Biochemist: The target is a cytoplasmic protein from unclassified Candidatus Tectomicrobia, possibly just one domain of it.

Target sequence: MGLLTVDLQIHESASLKAKRRVVQSITSRLRQRFNVSVAELDFQDKWQICRIGVGAVANDGRFLDSQLRKALDAIERMGLAVITDFTIEIL

Starting minibinder: SSEAKKYFGEILEYFKSGSISLEEGKEAMELFMELIAELSKLSDEEVNELLEELEKRAEGMSPSAKKKYNKIANFVLRERRRRRRRRRRR

The two are predicted to dock like this:
């Protein structure tokens, strides 16, 4: 199992609804491009920050690390939020 | 919380035999994300108490389950340090 956590800053969000719209766009694009599970892990009550989890399952840890780094790059290239921190953990 | 304890226990049950299918792995990953979300609602003291209780339960299981407990527990504690820094910044 591999887990990518990503902390995001959404500078232009003025409501929970606006933040959730951005988060939904990011998560649905990740699900479309990658064979991953995605969920909001923390800061659900904050307007301009979130932490998302991107989970992958495979037998090969190098493949997991590579796929999760590709997902991280995809998040950055979407340009919808600023990545403030991330972790990749092979469990 | 009883929900976090339940999710953590269910994850450990998947790993008690030492191997799991890809489908079981996906189910365990979804439970793990639910666990992390539930832990975000708890105080540091509540998290520490939960981890102590589950450590004792994992000691009574297989070496593979204990190894998985240690990985998850270490991750949880690291994420709580990151969370405390994020909250202080507002």
């Amino acid at each position: 199992m591999g887990l990518l956590t990503v902390d995001l800053q959404i500078h232009e969000s003025a409501s929970l609804k606006a933040k959730r719209r951005v988060v939904q766009s990011i998560t649905s694009r990740l699900r479309q491009r990658f064979n991953v599970s995605v969920a909001e892990l923390d800061f659900q009550d904050k307007w301009q920050i979130c932490r998302i989890g991107v989970g992958a399952v495979a037998n090969d840890g190098r493949f997991l690390d590579s796929q999760l780094r590709k997902a991280l790059d995809a998040i950055e290239r979407m340009g919808l939020a600023v990545i403030t921190d991330f972790t990749i953990e092979i469990l | 919380s009883s929900e976090a304890k339940k999710y953590f226990g269910e994850i450990l049950e998947y790993f008690k035999s030492g191997s799991i299918s890809l489908e079981e792995g996906k189910e365990a990953m979804e439970l793990f994300m639910e666990l992390i979300a539930e832990l975000s609602k708890l105080s540091d003291e509540e998290v520490n108490e939960l981890l102590e209780e589950l450590e004792k339960r994992a000691e009574g299981m297989s070496p593979s389950a204990k190894k998985k407990y240690n990985k998850i527990a270490n991750f949880v504690l690291r994420e709580r340090r990151r969370r405390r820094r994020r909250r202080r910044r507002r």

Structural biologist: Every structure and binding effect we discuss is a computed prediction, and nothing has been measured.

Biochemist: The first round makes G25M/M29Y/R83H in the binder. What happens?

Structural biologist: It ranks far worse, and the model cannot place the binder reliably. In the starting design, Met29 of helix 2 lies against target Met1, Gly2, Leu3 and Gly55, with Gly25 at the fringe, while Arg83 of helix 4 pairs with target Asp42. Bulkier residues may crowd helix 2, but the three effects cannot be separated.

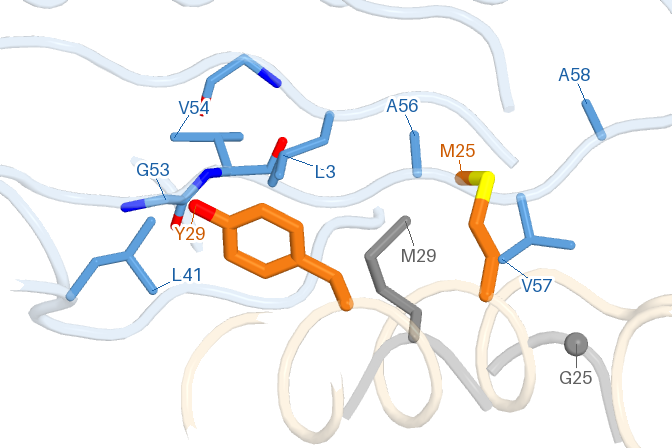
M29Y and G25M laid onto the earlier pose near target Leu3, Gly53 and Val57, with old side chains gray, new ones orange and target residues blue. Each close-up shows one of several predicted models, with close polar atoms joined by dashes; only those that persist from model to model count as bonds in the text.

Biochemist: What about F75L/R83Y/R86L, all in helix 4?

Structural biologist: That is predicted to be very harmful. Leu75 keeps target Glu89 but loses Phe75's contacts with Leu3 and Thr5. Tyr83 and Leu86 still touch target Asp42 and Asp7, respectively, but cannot form the arginines' salt bridges. A new bridge from binder Arg85 to target Asp85 apparently falls short of compensating.

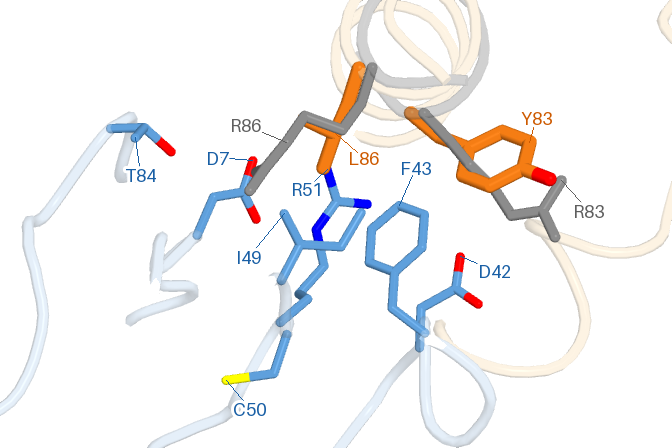
R86L and R83Y beside target Asp7, Asp42 and Phe43.

Biochemist: How does I36A/S40T/R82Y fare?

Structural biologist: It ranks worse. In helix 2, Ala36 hardly reaches target Leu41, which Ile36 rests against, and Thr40 is as peripheral as the serine. In helix 4, Tyr82 replaces arginine's salt bridges to target Asp7 and Asp85 with hydrogen bonds. Lost packing or lost charge pairing could each be responsible.

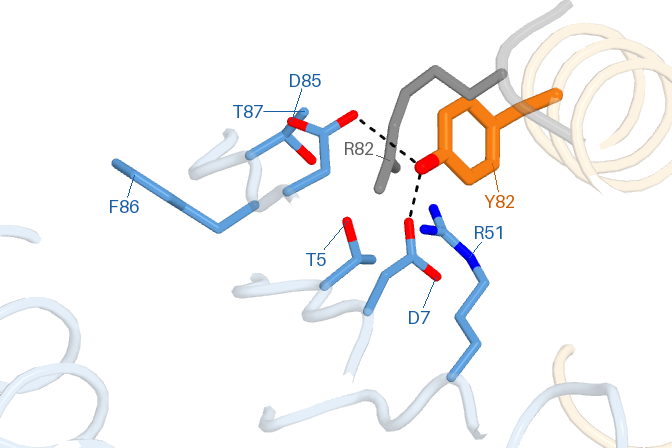
R82Y among target Thr5, Asp7, Arg51 and Asp85.

Biochemist: And K26N/A28V/K68D?

Structural biologist: It is far inferior by the score, with no dependable binding pose. In the starting design, Lys26 leans on target Val57, Ala28 grazes Met1, and Lys68 in helix 4 hydrogen-bonds to the backbone of Leu91. That leucine ends the target chain, so an aspartate might be repelled by its carboxylate, although the other substitutions could matter too.

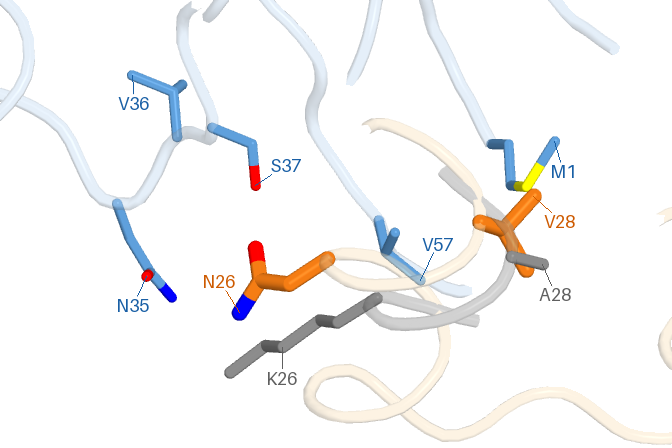
K26N and A28V laid onto the earlier pose, near target Met1 and Val57.

Biochemist: What does L22F do by itself?

Structural biologist: It is predicted to be harmful. Leu22, in helix 2, nestles against target Val57 and Ala58, whereas phenylalanine retains only Val57. I infer that a branched aliphatic side chain fits this loop better than a flat ring.

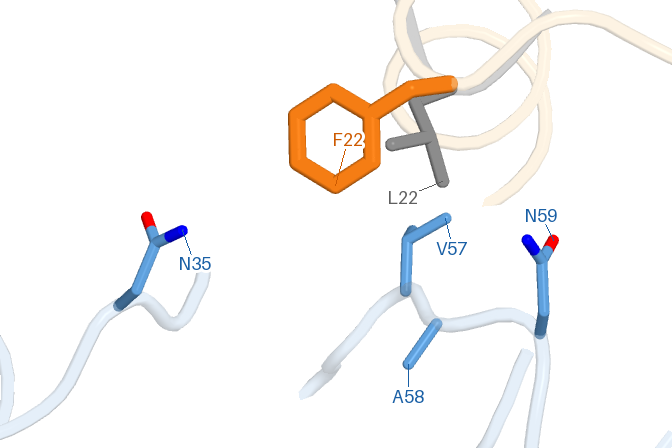
L22F beside target Val57, Ala58 and Asn59.

Biochemist: Where does F32V/M33I/R86F land?

Structural biologist: It ranks far worse, and no convincing complex emerges. Binder Phe32 normally covers target Leu3 and Leu91, and Met33 stretches over Ser37, Ala39, Leu41 and Gly53. Valine and isoleucine branch close to the backbone, which may cost reach and helix stability. Phenylalanine at 86 also cannot pair with target Asp7.

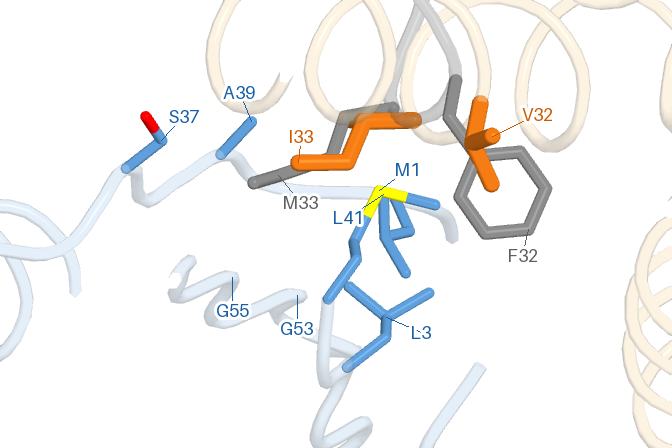
M33I and F32V near target Leu3, Ala39, Leu41 and Gly53.

Biochemist: What comes of M29F/I36V/E79R?

Structural biologist: The set is predicted to be very harmful, again leaving the pose uncertain. It puts a rigid ring where flexible Met29 fits against target glycines, and shortens the side chain facing target Leu41. It also turns Glu79, the helix 4 partner of target Arg51, into a like charge. Any of these could contribute.

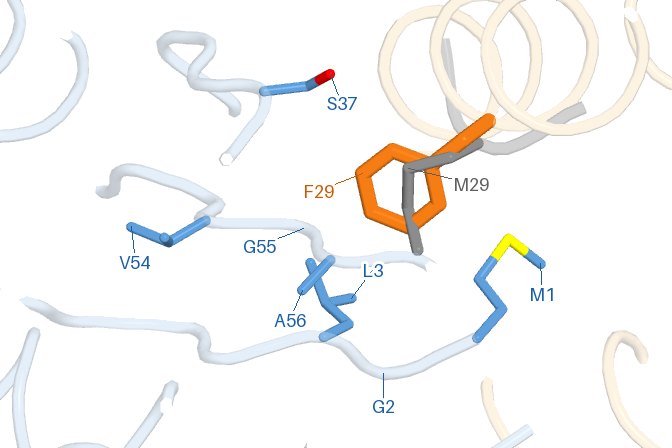
M29F near target Met1, Gly2, Leu3 and Gly55.

Biochemist: What is the result for A28L/M33W?

Structural biologist: It is inferior by the score. Leu28 gains a hold on target Met1, but Trp33 keeps only Ala39 and Leu41, giving up Ser37 and Gly53. Binder Lys26, Ile36 and Lys68 lose their contacts too, suggesting that the large indole may prop the binder away from the target's strands.

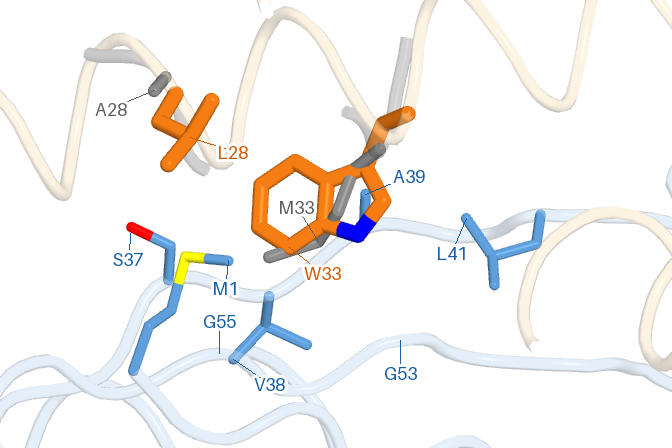
M33W and A28L with target Met1, Ser37, Ala39 and Leu41.

Biochemist: How about E79A/R83L?

Structural biologist: That is predicted to be harmless, ranking about the same. The salt bridges to target Arg51 and Asp42 disappear, and Ala79 has no stable partner. However, the binder shifts, and Leu83 settles against target Thr5 and Arg51, with a backbone hydrogen bond to the latter. These gains may offset the losses. The starting sequence remains the working design.

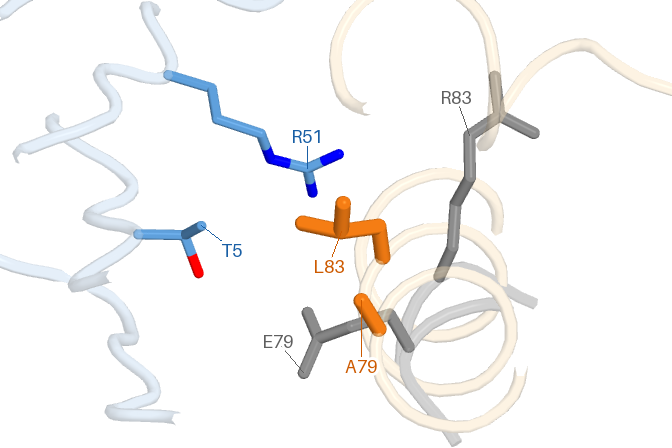
R83L and E79A near target Thr5 and Arg51, with the old binder laid onto the new pose.

Biochemist: And A37V alone?

Structural biologist: It ranks better and enters the working design. Binder Ala37, in helix 2, only brushes target Glu40 and Leu41, while valine packs against Leu41. The extra methyl groups probably bury more of that leucine. Nearby, binder Phe32 picks up target Met1, though Met29 loses Leu3 and Met33 loses Ala39.

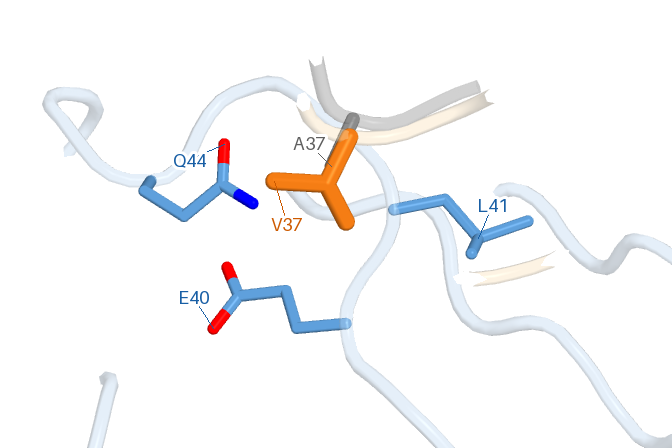
A37V beside target Glu40, Leu41 and Gln44.

Biochemist: With Val37 in place, what does K26E/I36T do?

Structural biologist: It ranks far worse. Glu26 still touches target Val57 and Thr36 still touches Leu41, so the direct contacts explain little. Threonine's hydroxyl may suit a hydrophobic partner poorly, or the charge reversal may matter. Elsewhere, binder Met33 loses target Gly53, and Arg83 loses its salt bridge to Asp42.

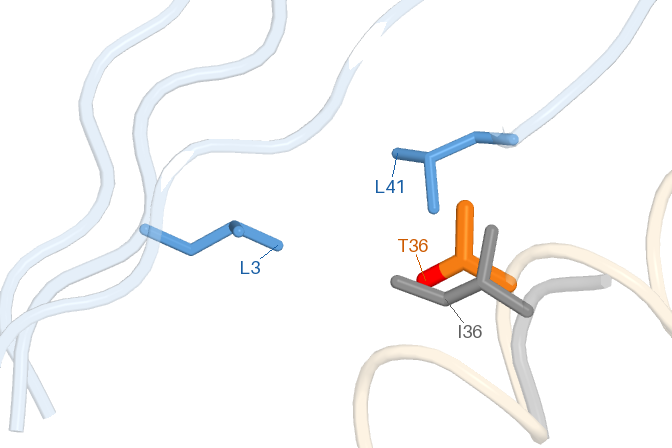
I36T near target Leu3 and Leu41.

Biochemist: What if F75L is the only substitution?

Structural biologist: It is predicted to be harmful. Leucine keeps target Leu3 and Glu89 but no longer reaches Thr5, and binder Lys26 and Phe32 slip off target Val57 and Met1. The broad aromatic ring seems to span these strands better.

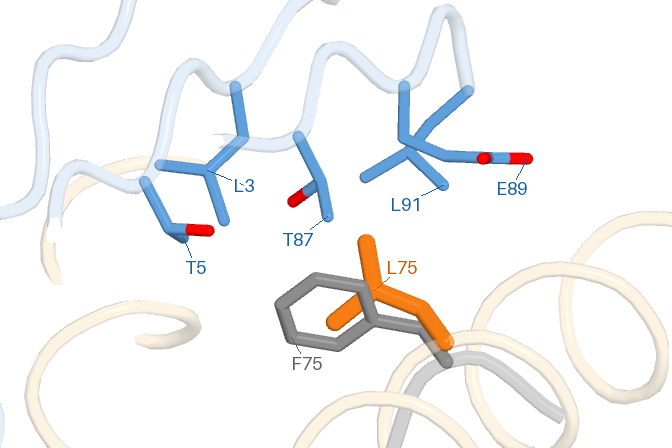
F75L among target Leu3, Thr5, Glu89 and Leu91.

Biochemist: How does M33L/I36L compare?

Structural biologist: It is superior by the score, and both leucines join the working design. Leu33 keeps target Ser37 and Gly53, trading Leu41 and Val54 for Val38 and Ala39. Leu36 stays on target Leu41, whose backbone gains a hydrogen bond from binder Ser40. Leucine is hydrophobic and favors helices, which may help seat helix 2, but neither substitution can be credited separately.

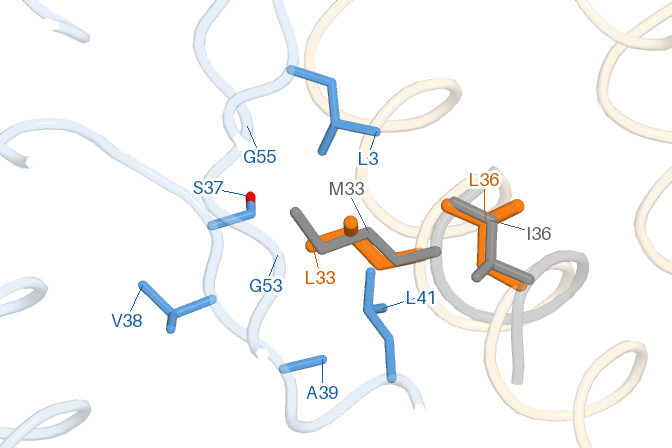
M33L and I36L against target Ser37, Val38, Ala39 and Leu41.

Biochemist: What about F15W, over in helix 1?

Structural biologist: It ranks about level and is not kept. Tryptophan rests on target Met1, which phenylalanine only skims. Extra contact at this edge apparently adds little.

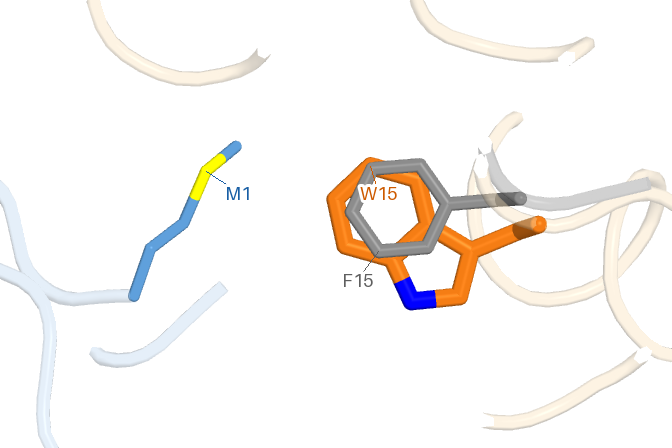
F15W next to target Met1.

Biochemist: And L33Q/R86E?

Structural biologist: That pair is far inferior by the score. Gln33 hydrogen-bonds to the backbone of target Gly53 and touches Leu3, but loses Ser37 and Val38. Glu86 trades the arginine's current salt bridge with target Asp85 for one with Arg51, and sits near negatively charged Asp7. Burying a polar amide and bringing like charges together are both plausible costs.

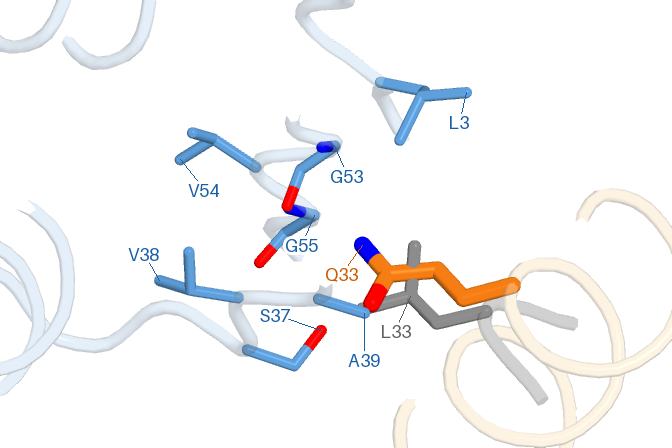
L33Q near target Leu3, Ala39 and Gly53.

Biochemist: What happens with L77R/E79Q/R90Q?

Structural biologist: It is predicted to be helpful, and all three substitutions are kept. Gln79 replaces the salt bridge to target Arg51 with hydrogen bonds to Arg51 and Thr87. Gln90, at the binder's tail, rests on target Ile49, where arginine had no lasting partner. Position 77 in helix 4 makes no steady target contact either way. The new contacts may explain the gain, but their shares are unknown.

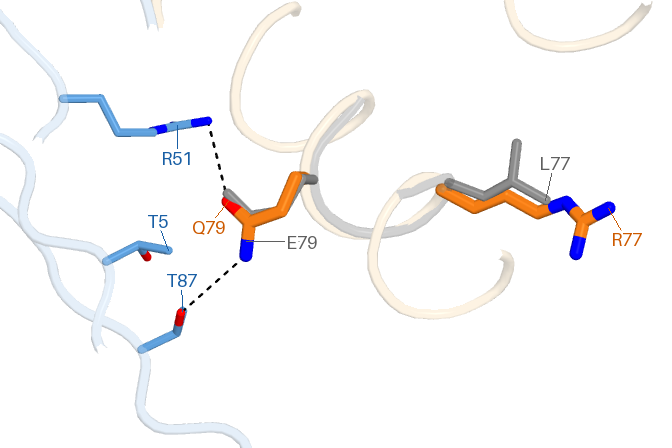
E79Q and L77R, with target Thr5, Arg51 and Thr87.

Biochemist: Which design comes out best overall?

Structural biologist: The one carrying M33L/I36L/A37V/L77R/E79Q/R90Q. It ranks far better than the start, and its interface is predicted with confidence.

Final sequence: SSEAKKYFGEILEYFKSGSISLEEGKEAMELFLELLVELSKLSDEEVNELLEELEKRAEGMSPSAKKKYNKIANFVRRQRRRRRRRRRRQ

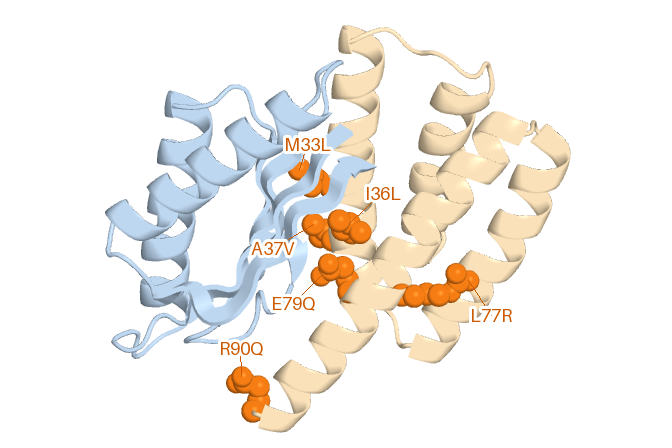
The whole final complex, with the target pale blue, the binder pale orange and the side chains that differ from the start as orange spheres.

Biochemist: So what does this target want from a binder?

Structural biologist: The predictions favor two helices lying across its strands. Helix 2 supplies mostly hydrophobic side chains of suitable shape: Leu22 at target Val57 and Ala58, Met29 at Met1 and Gly55, Phe32 at Leu3 and Leu91, Leu33 along Ser37 to Ala39, and Leu36 and Val37 around Leu41.

On helix 4, they favor aromatic Phe75 over target Leu3, Glu89 and Leu91, with Lys68 at the backbone of Leu91. Arginines at binder positions 78, 82, 83 and 86 meet the target's acidic Glu89, Asp85, Asp42 and Asp7, and Gln79 hydrogen-bonds to target Arg51 and Thr87. The salt bridges from 79 and 83 appear replaceable when other contacts form.

The clearest things to avoid in the binder are phenylalanine at 22 and leucine at 75, each unfavorable alone. Combined substitutions give less certain warnings against rings at 29, tryptophan or glutamine at 33, smaller or polar residues at 36, charge reversals at 26, 68 and 79, and losing arginine at 82 or 86.